# Reading a minibinder interface on 2-iminobutanoate/2-iminopropanoate deaminase

The starting design is a 91-residue minibinder that lies along the N-terminal segment of its target, 2-iminobutanoate/2-iminopropanoate deaminase, and against a neighbouring helix. All structures and outcomes here are computed predictions, plausible but untested by experiment.

Target sequence: MKKCFYLSCAVVLLSATASFGQTAGTQPEKKIIKTDQAPLPVGPYSQGVLVDGFLFVAGQVGVNPQTRQLASQSFEAETDQVLKNLQAILKGAGMDFRHVVKTTIYLKDMGQFAKVNEVYGKYFTVEPPARETVQVSNLPSNANVEISVIAAMH

Starting binder sequence: SREEEIIAALKALAEGVEALAAKVNIKLTEELKRNAVGSYYIDMYYNGKEILWINERGYIVMSNGARSRVVTPDGVFEFYYEDHKLYVEEV

The binder's seventh strand pairs with the target backbone from K3 to C9, while its first helix covers nonpolar target residues including F5, Y6, L7 and L14. Binder Y41, D43, E50 and W53 surround target K91, and the binder's fourth strand faces target D96 and R98.

Each mutant is made from, and compared with, the best design so far, called the reference. Edited positions always belong to the binder.

## Mutant 1

What happens to predicted affinity when V to L at position 88 is introduced?

It holds about steady. Both residues hydrogen-bond from the seventh strand to the backbone of target F5. Leucine loses valine's side-chain contact with F5, and binder L20 leaves target L7, at little apparent cost. The reference stays.

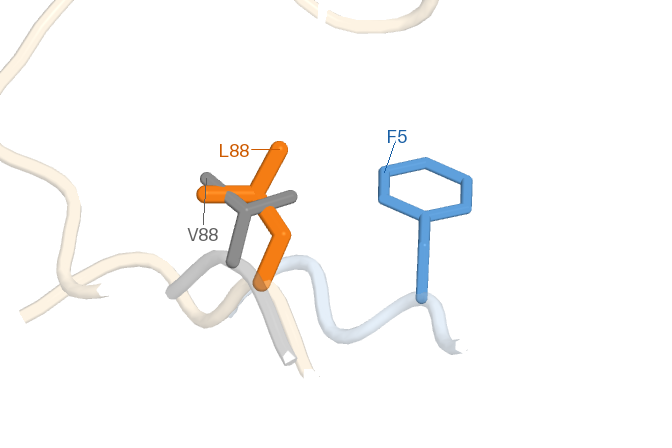
V to L at position 88 beside target F5, with the old side chain gray, the new one orange and the target blue. Throughout, dashed lines are the polar contacts of just the one model drawn; a bond that most other predictions lack is treated as absent in the text.

## Mutant 2

Is predicted binding worse or better with R to M at position 2, A to L at 36, E to Y at 50 and S to Y at 63?

Far worse, and the mutant cannot be placed reliably on the target. In the reference, binder R2 touches target L14, A36 bonds to the backbone of target G92, E50 forms a salt bridge with target K91, and S63 grazes target Q87. Losing the bridge or crowding the loops could be responsible, but no edit is isolated. None is kept.

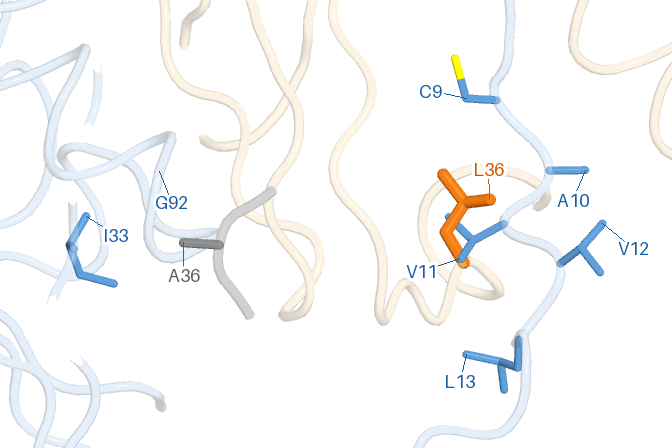
A to L at position 36, laid onto the reference pose near target C9 to L13, I33 and G92.

## Mutant 3

Does S to N at position 63 leave the binder modelled as binding better or worse than the reference?

Neither; binding looks about equal. This loop position goes from brushing target Q87 to hydrogen-bonding it through the binder's backbone. The added bond brings no clear benefit, and serine stays.

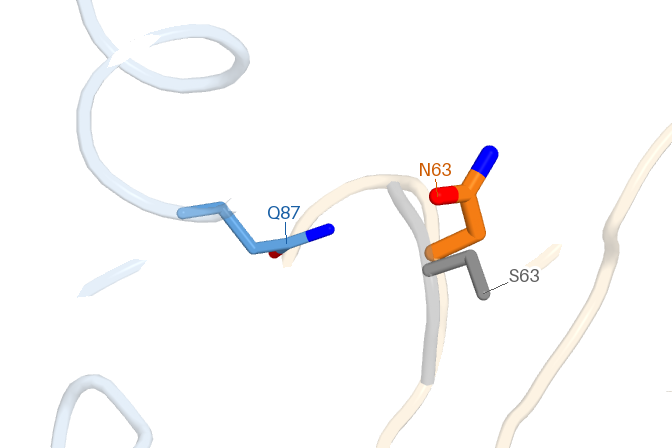
S to N at position 63 beside target Q87.

## Mutant 4

How does computed affinity respond to R to M at position 2, A to M at 66, Y to W at 81 and E to L at 89?

It hardly moves. Binder M2 leaves target L14, and M66 trades a backbone bond with target K122 for contact with Y123. Binder W81 still meets target C9, while L89 keeps target C4 but loses the salt bridge to K2. Binder contacts with target L7, G92 and A93 also disappear. Gains and losses may cancel, and the reference stands.

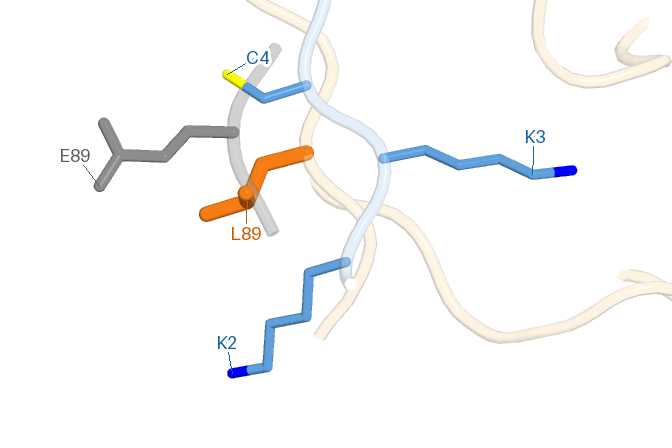
E to L at position 89 beside target K2, K3 and C4.

## Mutant 5

Is binding predicted to be worse or better with Y to E at position 59?

Better. On the fourth strand, tyrosine rests against target R98, whereas glutamate forms a salt bridge with it. That pairing probably outweighs the nearby negative charge of target D96.

Other contacts shift too. Binder V37 reaches target K31, N64 bonds to target K84, and S63 takes over from M62 in bonding target Q87, while the first helix loses some contact with target L7 and L14. This mutant becomes the reference.

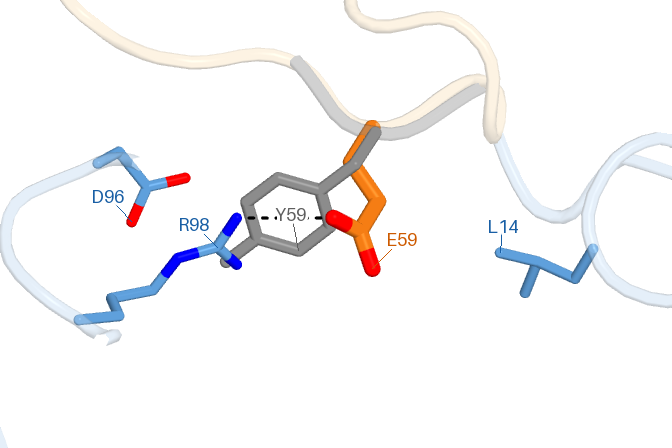
Y to E at position 59 with target L14, D96 and R98.

## Mutant 6

Against this reference, does V to L at position 88 make modelled binding better or worse?

Neither, to any clear degree. Again the backbone bond to target F5 survives while the side-chain contact goes, and binder V24 loses touch with target K3. The pairing seems to matter more than the choice between these two side chains. The edit is dropped.

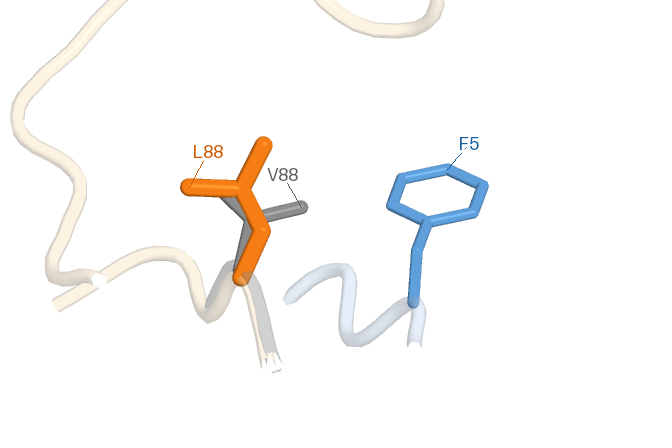
V to L at position 88 next to target F5.

## Mutant 7

What happens to expected affinity with L to I at position 86?

It stays roughly level. Isoleucine, well suited to strands, keeps the backbone bond to target L7 and adds side-chain contact with L7 and C9, while binder V37 loses target K31. With no net gain, leucine remains.

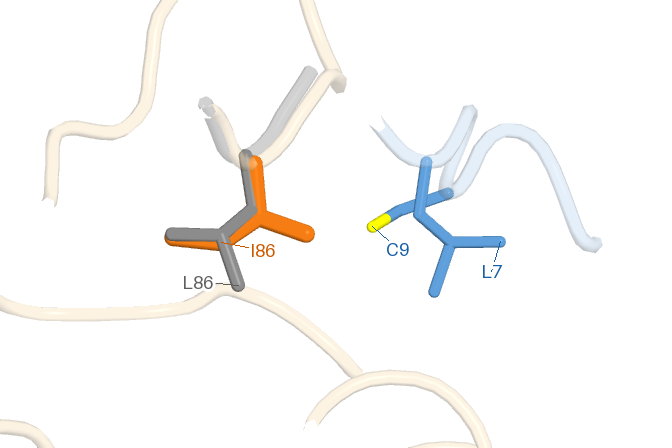
L to I at position 86 beside target L7 and C9.

## Mutant 8

Is predicted binding worse or better with K to E at position 49, V to I at 61, V to L at 88 and E to T at 89?

Better. Position 49 has no lasting target contact either way. Binder I61 still lies against target D96, L88 keeps only its backbone bond to target F5, and T89 still meets target C4. Binder I6 regains target L14, and V24 loses target K3.

These contacts do not explain the gain. Threonine and isoleucine both favor strands and might steady the sheet, but neither is tested alone. All four edits enter the reference.

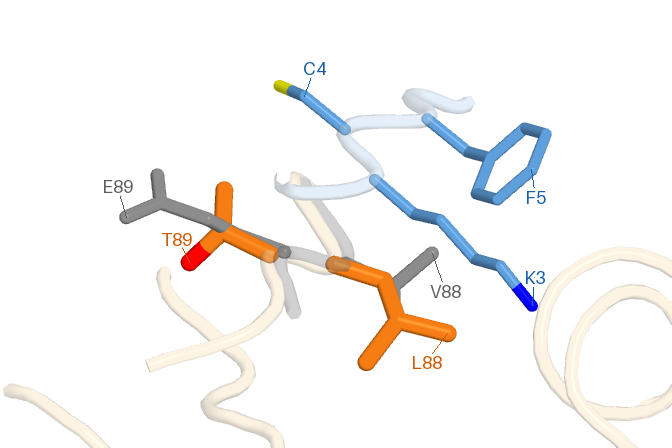
V to L at position 88 and E to T at 89 along target K3, C4 and F5.

## Mutant 9

Do A to S at position 36, W to Y at 53, I to W at 61 and L to F at 88 leave modelled binding better or worse?

Worse, despite added contacts. Binder S36 bonds to the backbone of target K34, Y53 bonds to target D96, W61 reaches target R98, and F88 leans on target F5. Binder M62 replaces S63 in bonding target Q87. The new rings may fit awkwardly, but the contacts reveal no culprit. The reference is unchanged.

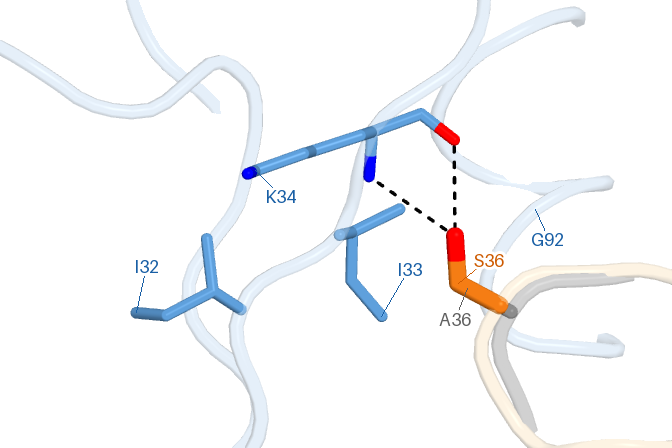
A to S at position 36 with target I32, I33, K34 and G92.

## Mutant 10

What happens to computed affinity with Y to F at position 41, E to R at 56, R to M at 57 and E to D at 59?

It falls sharply, and no dependable binding arrangement emerges. Position 41, beside target K91, loses its hydroxyl, and the acid facing target R98 is shortened. Loop positions 56 and 57, which only skim target L14 in the reference, both change charge. Any of these might contribute, and all are discarded.

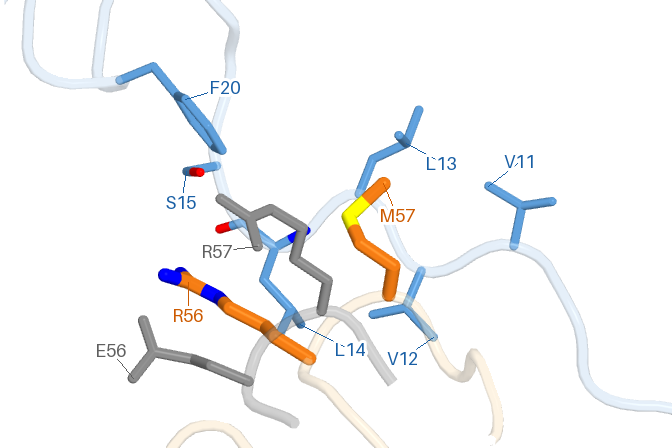
E to R at position 56 and R to M at 57, laid onto the reference pose near target V11 to S15 and F20.

## Mutant 11

Is binding expected to be worse or better with K to R at position 33?

Better. On the first strand, lysine scarcely reaches target Q37, whereas arginine settles against it. Binder Y41 and D43 also gain hydrogen bonds to Q37. The longer side chain, with its flat tip, plausibly holds the glutamine where those partners can reach it. This mutant is the new reference.

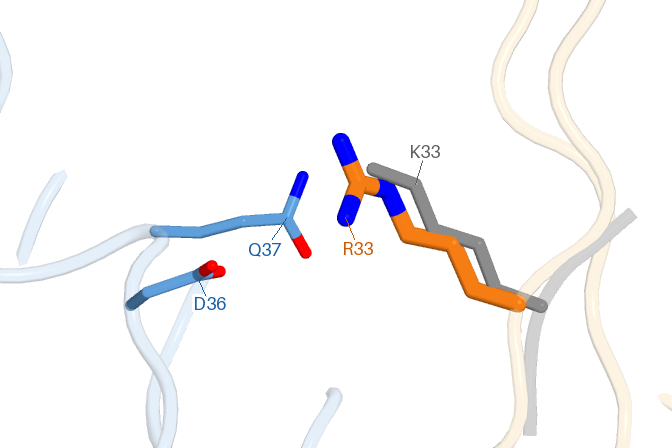
K to R at position 33 beside target D36 and Q37.

## Mutant 12

Does E to A at position 5 leave predicted binding better or worse than the reference?

Neither; it looks much the same. This first-helix position makes no persistent target contact with either residue, which probably explains the indifference. Glutamate stays.

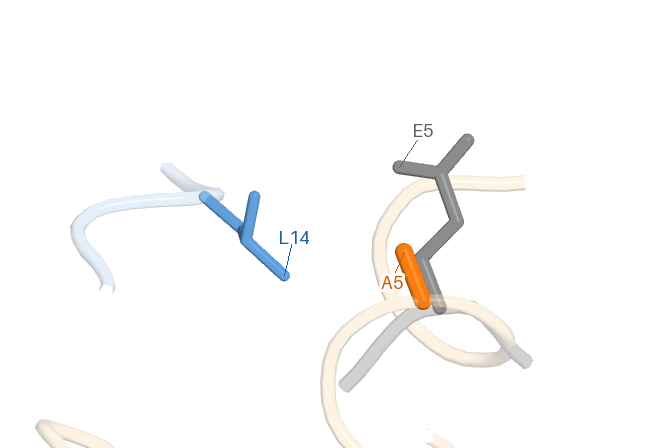
E to A at position 5 with target L14.

## Mutant 13

How does modelled affinity respond to L to F at position 13, E to R at 50, E to D at 59 and E to N at 90?

It drops steeply. Binder F13 gains contact with target C9 and V12, and D59 still bridges to target R98. However, R50 puts a positive charge beside target K91 in place of a salt bridge, N90 loses the hydrogen bonds to target K3, and R33 slips off target Q37. Repulsion and a frayed strand end are plausible causes, though they cannot be separated. Nothing carries forward.

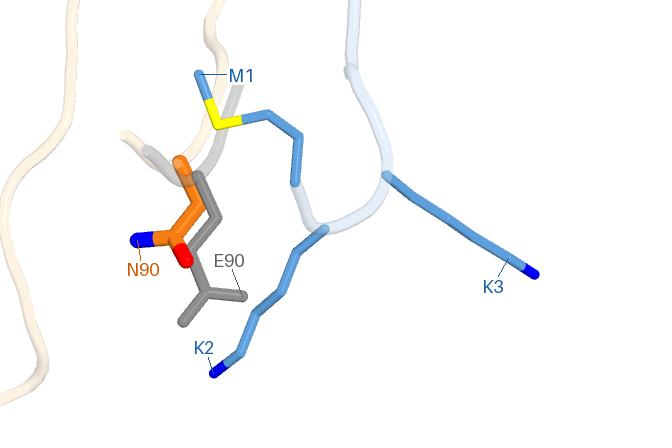
E to N at position 90 beside target M1, K2 and K3.

## Mutant 14

Is computed binding worse or better with E to I at position 18?

Essentially unchanged. Neither residue at this first-helix position holds a target contact, so the added nonpolar surface apparently has nothing to bind. The reference stays.

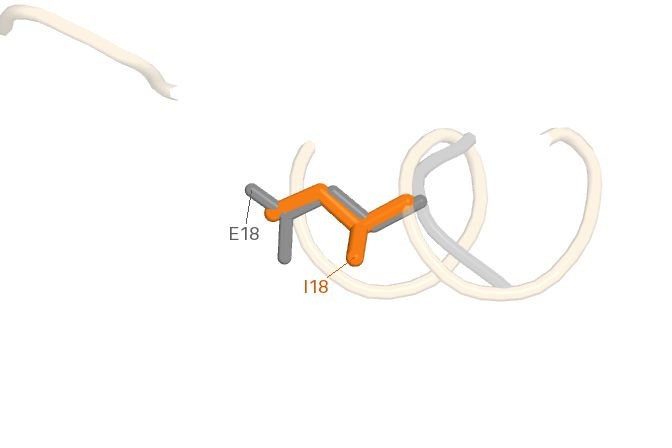
E to I at position 18, with no target residue near enough to draw.

## Mutant 15

Do V to S at position 37, W to Y at 53, G to A at 65 and L to F at 88 leave predicted binding better or worse?

Much worse, and the mutant's placement is uncertain. In the reference, binder V37 touches target A93, W53 spans target K91 and D96, G65 skirts target K122 and Y123, and L88 pairs with target F5. The edits at 53 and 88 also occur together in mutant 9, making them suspects without singling out either. All four are dropped.

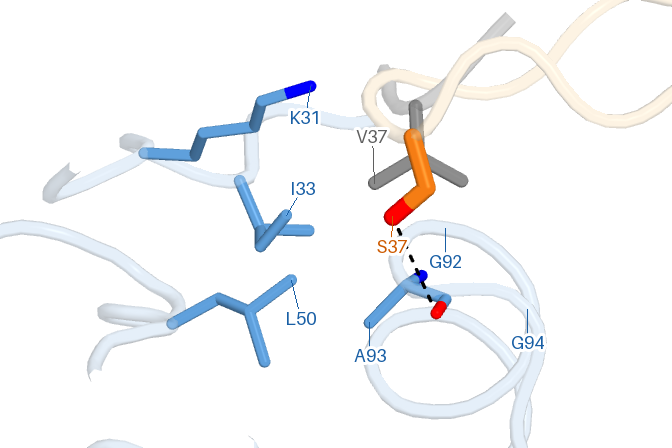
V to S at position 37 among target K31, I33, L50, G92, A93 and G94.

## Mutant 16

What happens to expected affinity when L to F at position 86 is introduced?

It holds about steady. Phenylalanine preserves the backbone bond to target L7 and adds side-chain contact with it. As with isoleucine, the extra contact brings no clear gain, so leucine stays.

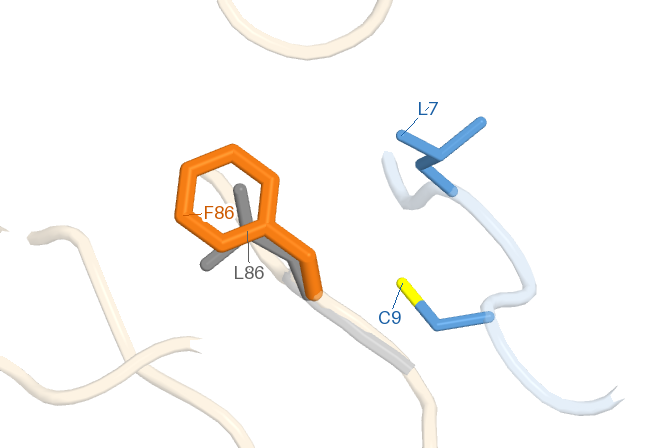
L to F at position 86 beside target L7 and C9.

## Mutant 17

Is modelled binding worse or better with Y to R at position 41, W to T at 53, H to F at 84 and L to F at 88?

Far worse. Binder R41 bonds to the backbone of target K91 but brings a like charge close to it, and both 41 and D43 lose their bonds to target Q37. Binder T53 bonds to target K91 but no longer covers D96. Binder F84 and F88 keep their backbone pairing, with F84 also touching target V11. Disruption around target K91 and Q37 is a reasonable but unproven explanation. The reference stands.

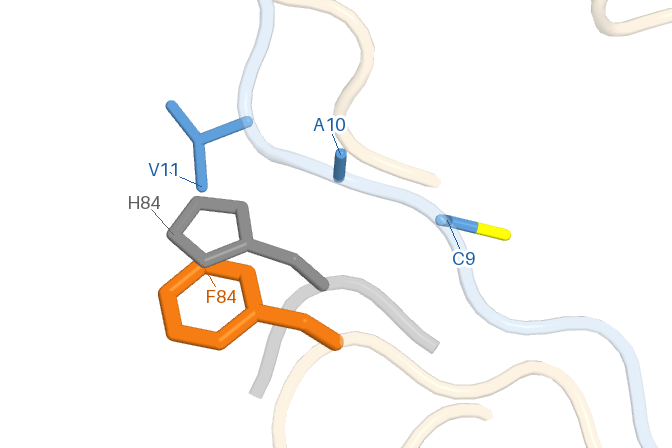
H to F at position 84 beside target C9, A10 and V11.

## What this target wants from a binder

The best design is mutant 11, predicted to bind far better than the start, with a confidently modelled interface. It carries K to R at position 33, K to E at 49, Y to E at 59, V to I at 61, V to L at 88 and E to T at 89.

Final binder sequence: SREEEIIAALKALAEGVEALAAKVNIKLTEELRRNAVGSYYIDMYYNGEEILWINERGEIIMSNGARSRVVTPDGVFEFYYEDHKLYLTEV

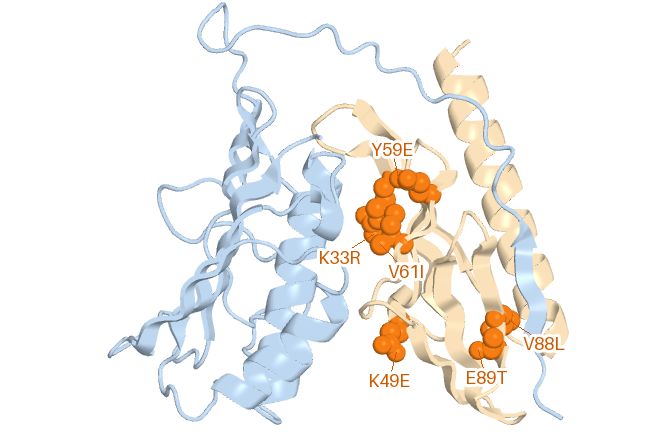
The final complex, with the target pale blue, the binder pale orange and side chains that differ from the start as orange spheres.

The predictions favor unbroken backbone pairing between binder positions 84 to 90 and target K3 to C9, with binder L20, K23 and V24 covering target F5. Position 86 accepts leucine, isoleucine or phenylalanine, and 88 accepts valine or leucine.

The clearest predicted gains come from glutamate at binder position 59, facing target R98, and arginine at 33, joining binder Y41 and D43 around target Q37. Target K91 appears best served by acids at binder positions 43 and 50 and aromatic rings at 41 and 53.

The predictions argue against positive charge beside target K91, replacing binder W53, and phenylalanine at 88 or aspartate at 59, although each appears only alongside other edits. Changing the noncontacting helix positions 5 and 18 offers no computed benefit, and extra contacts alone do not reliably improve a design.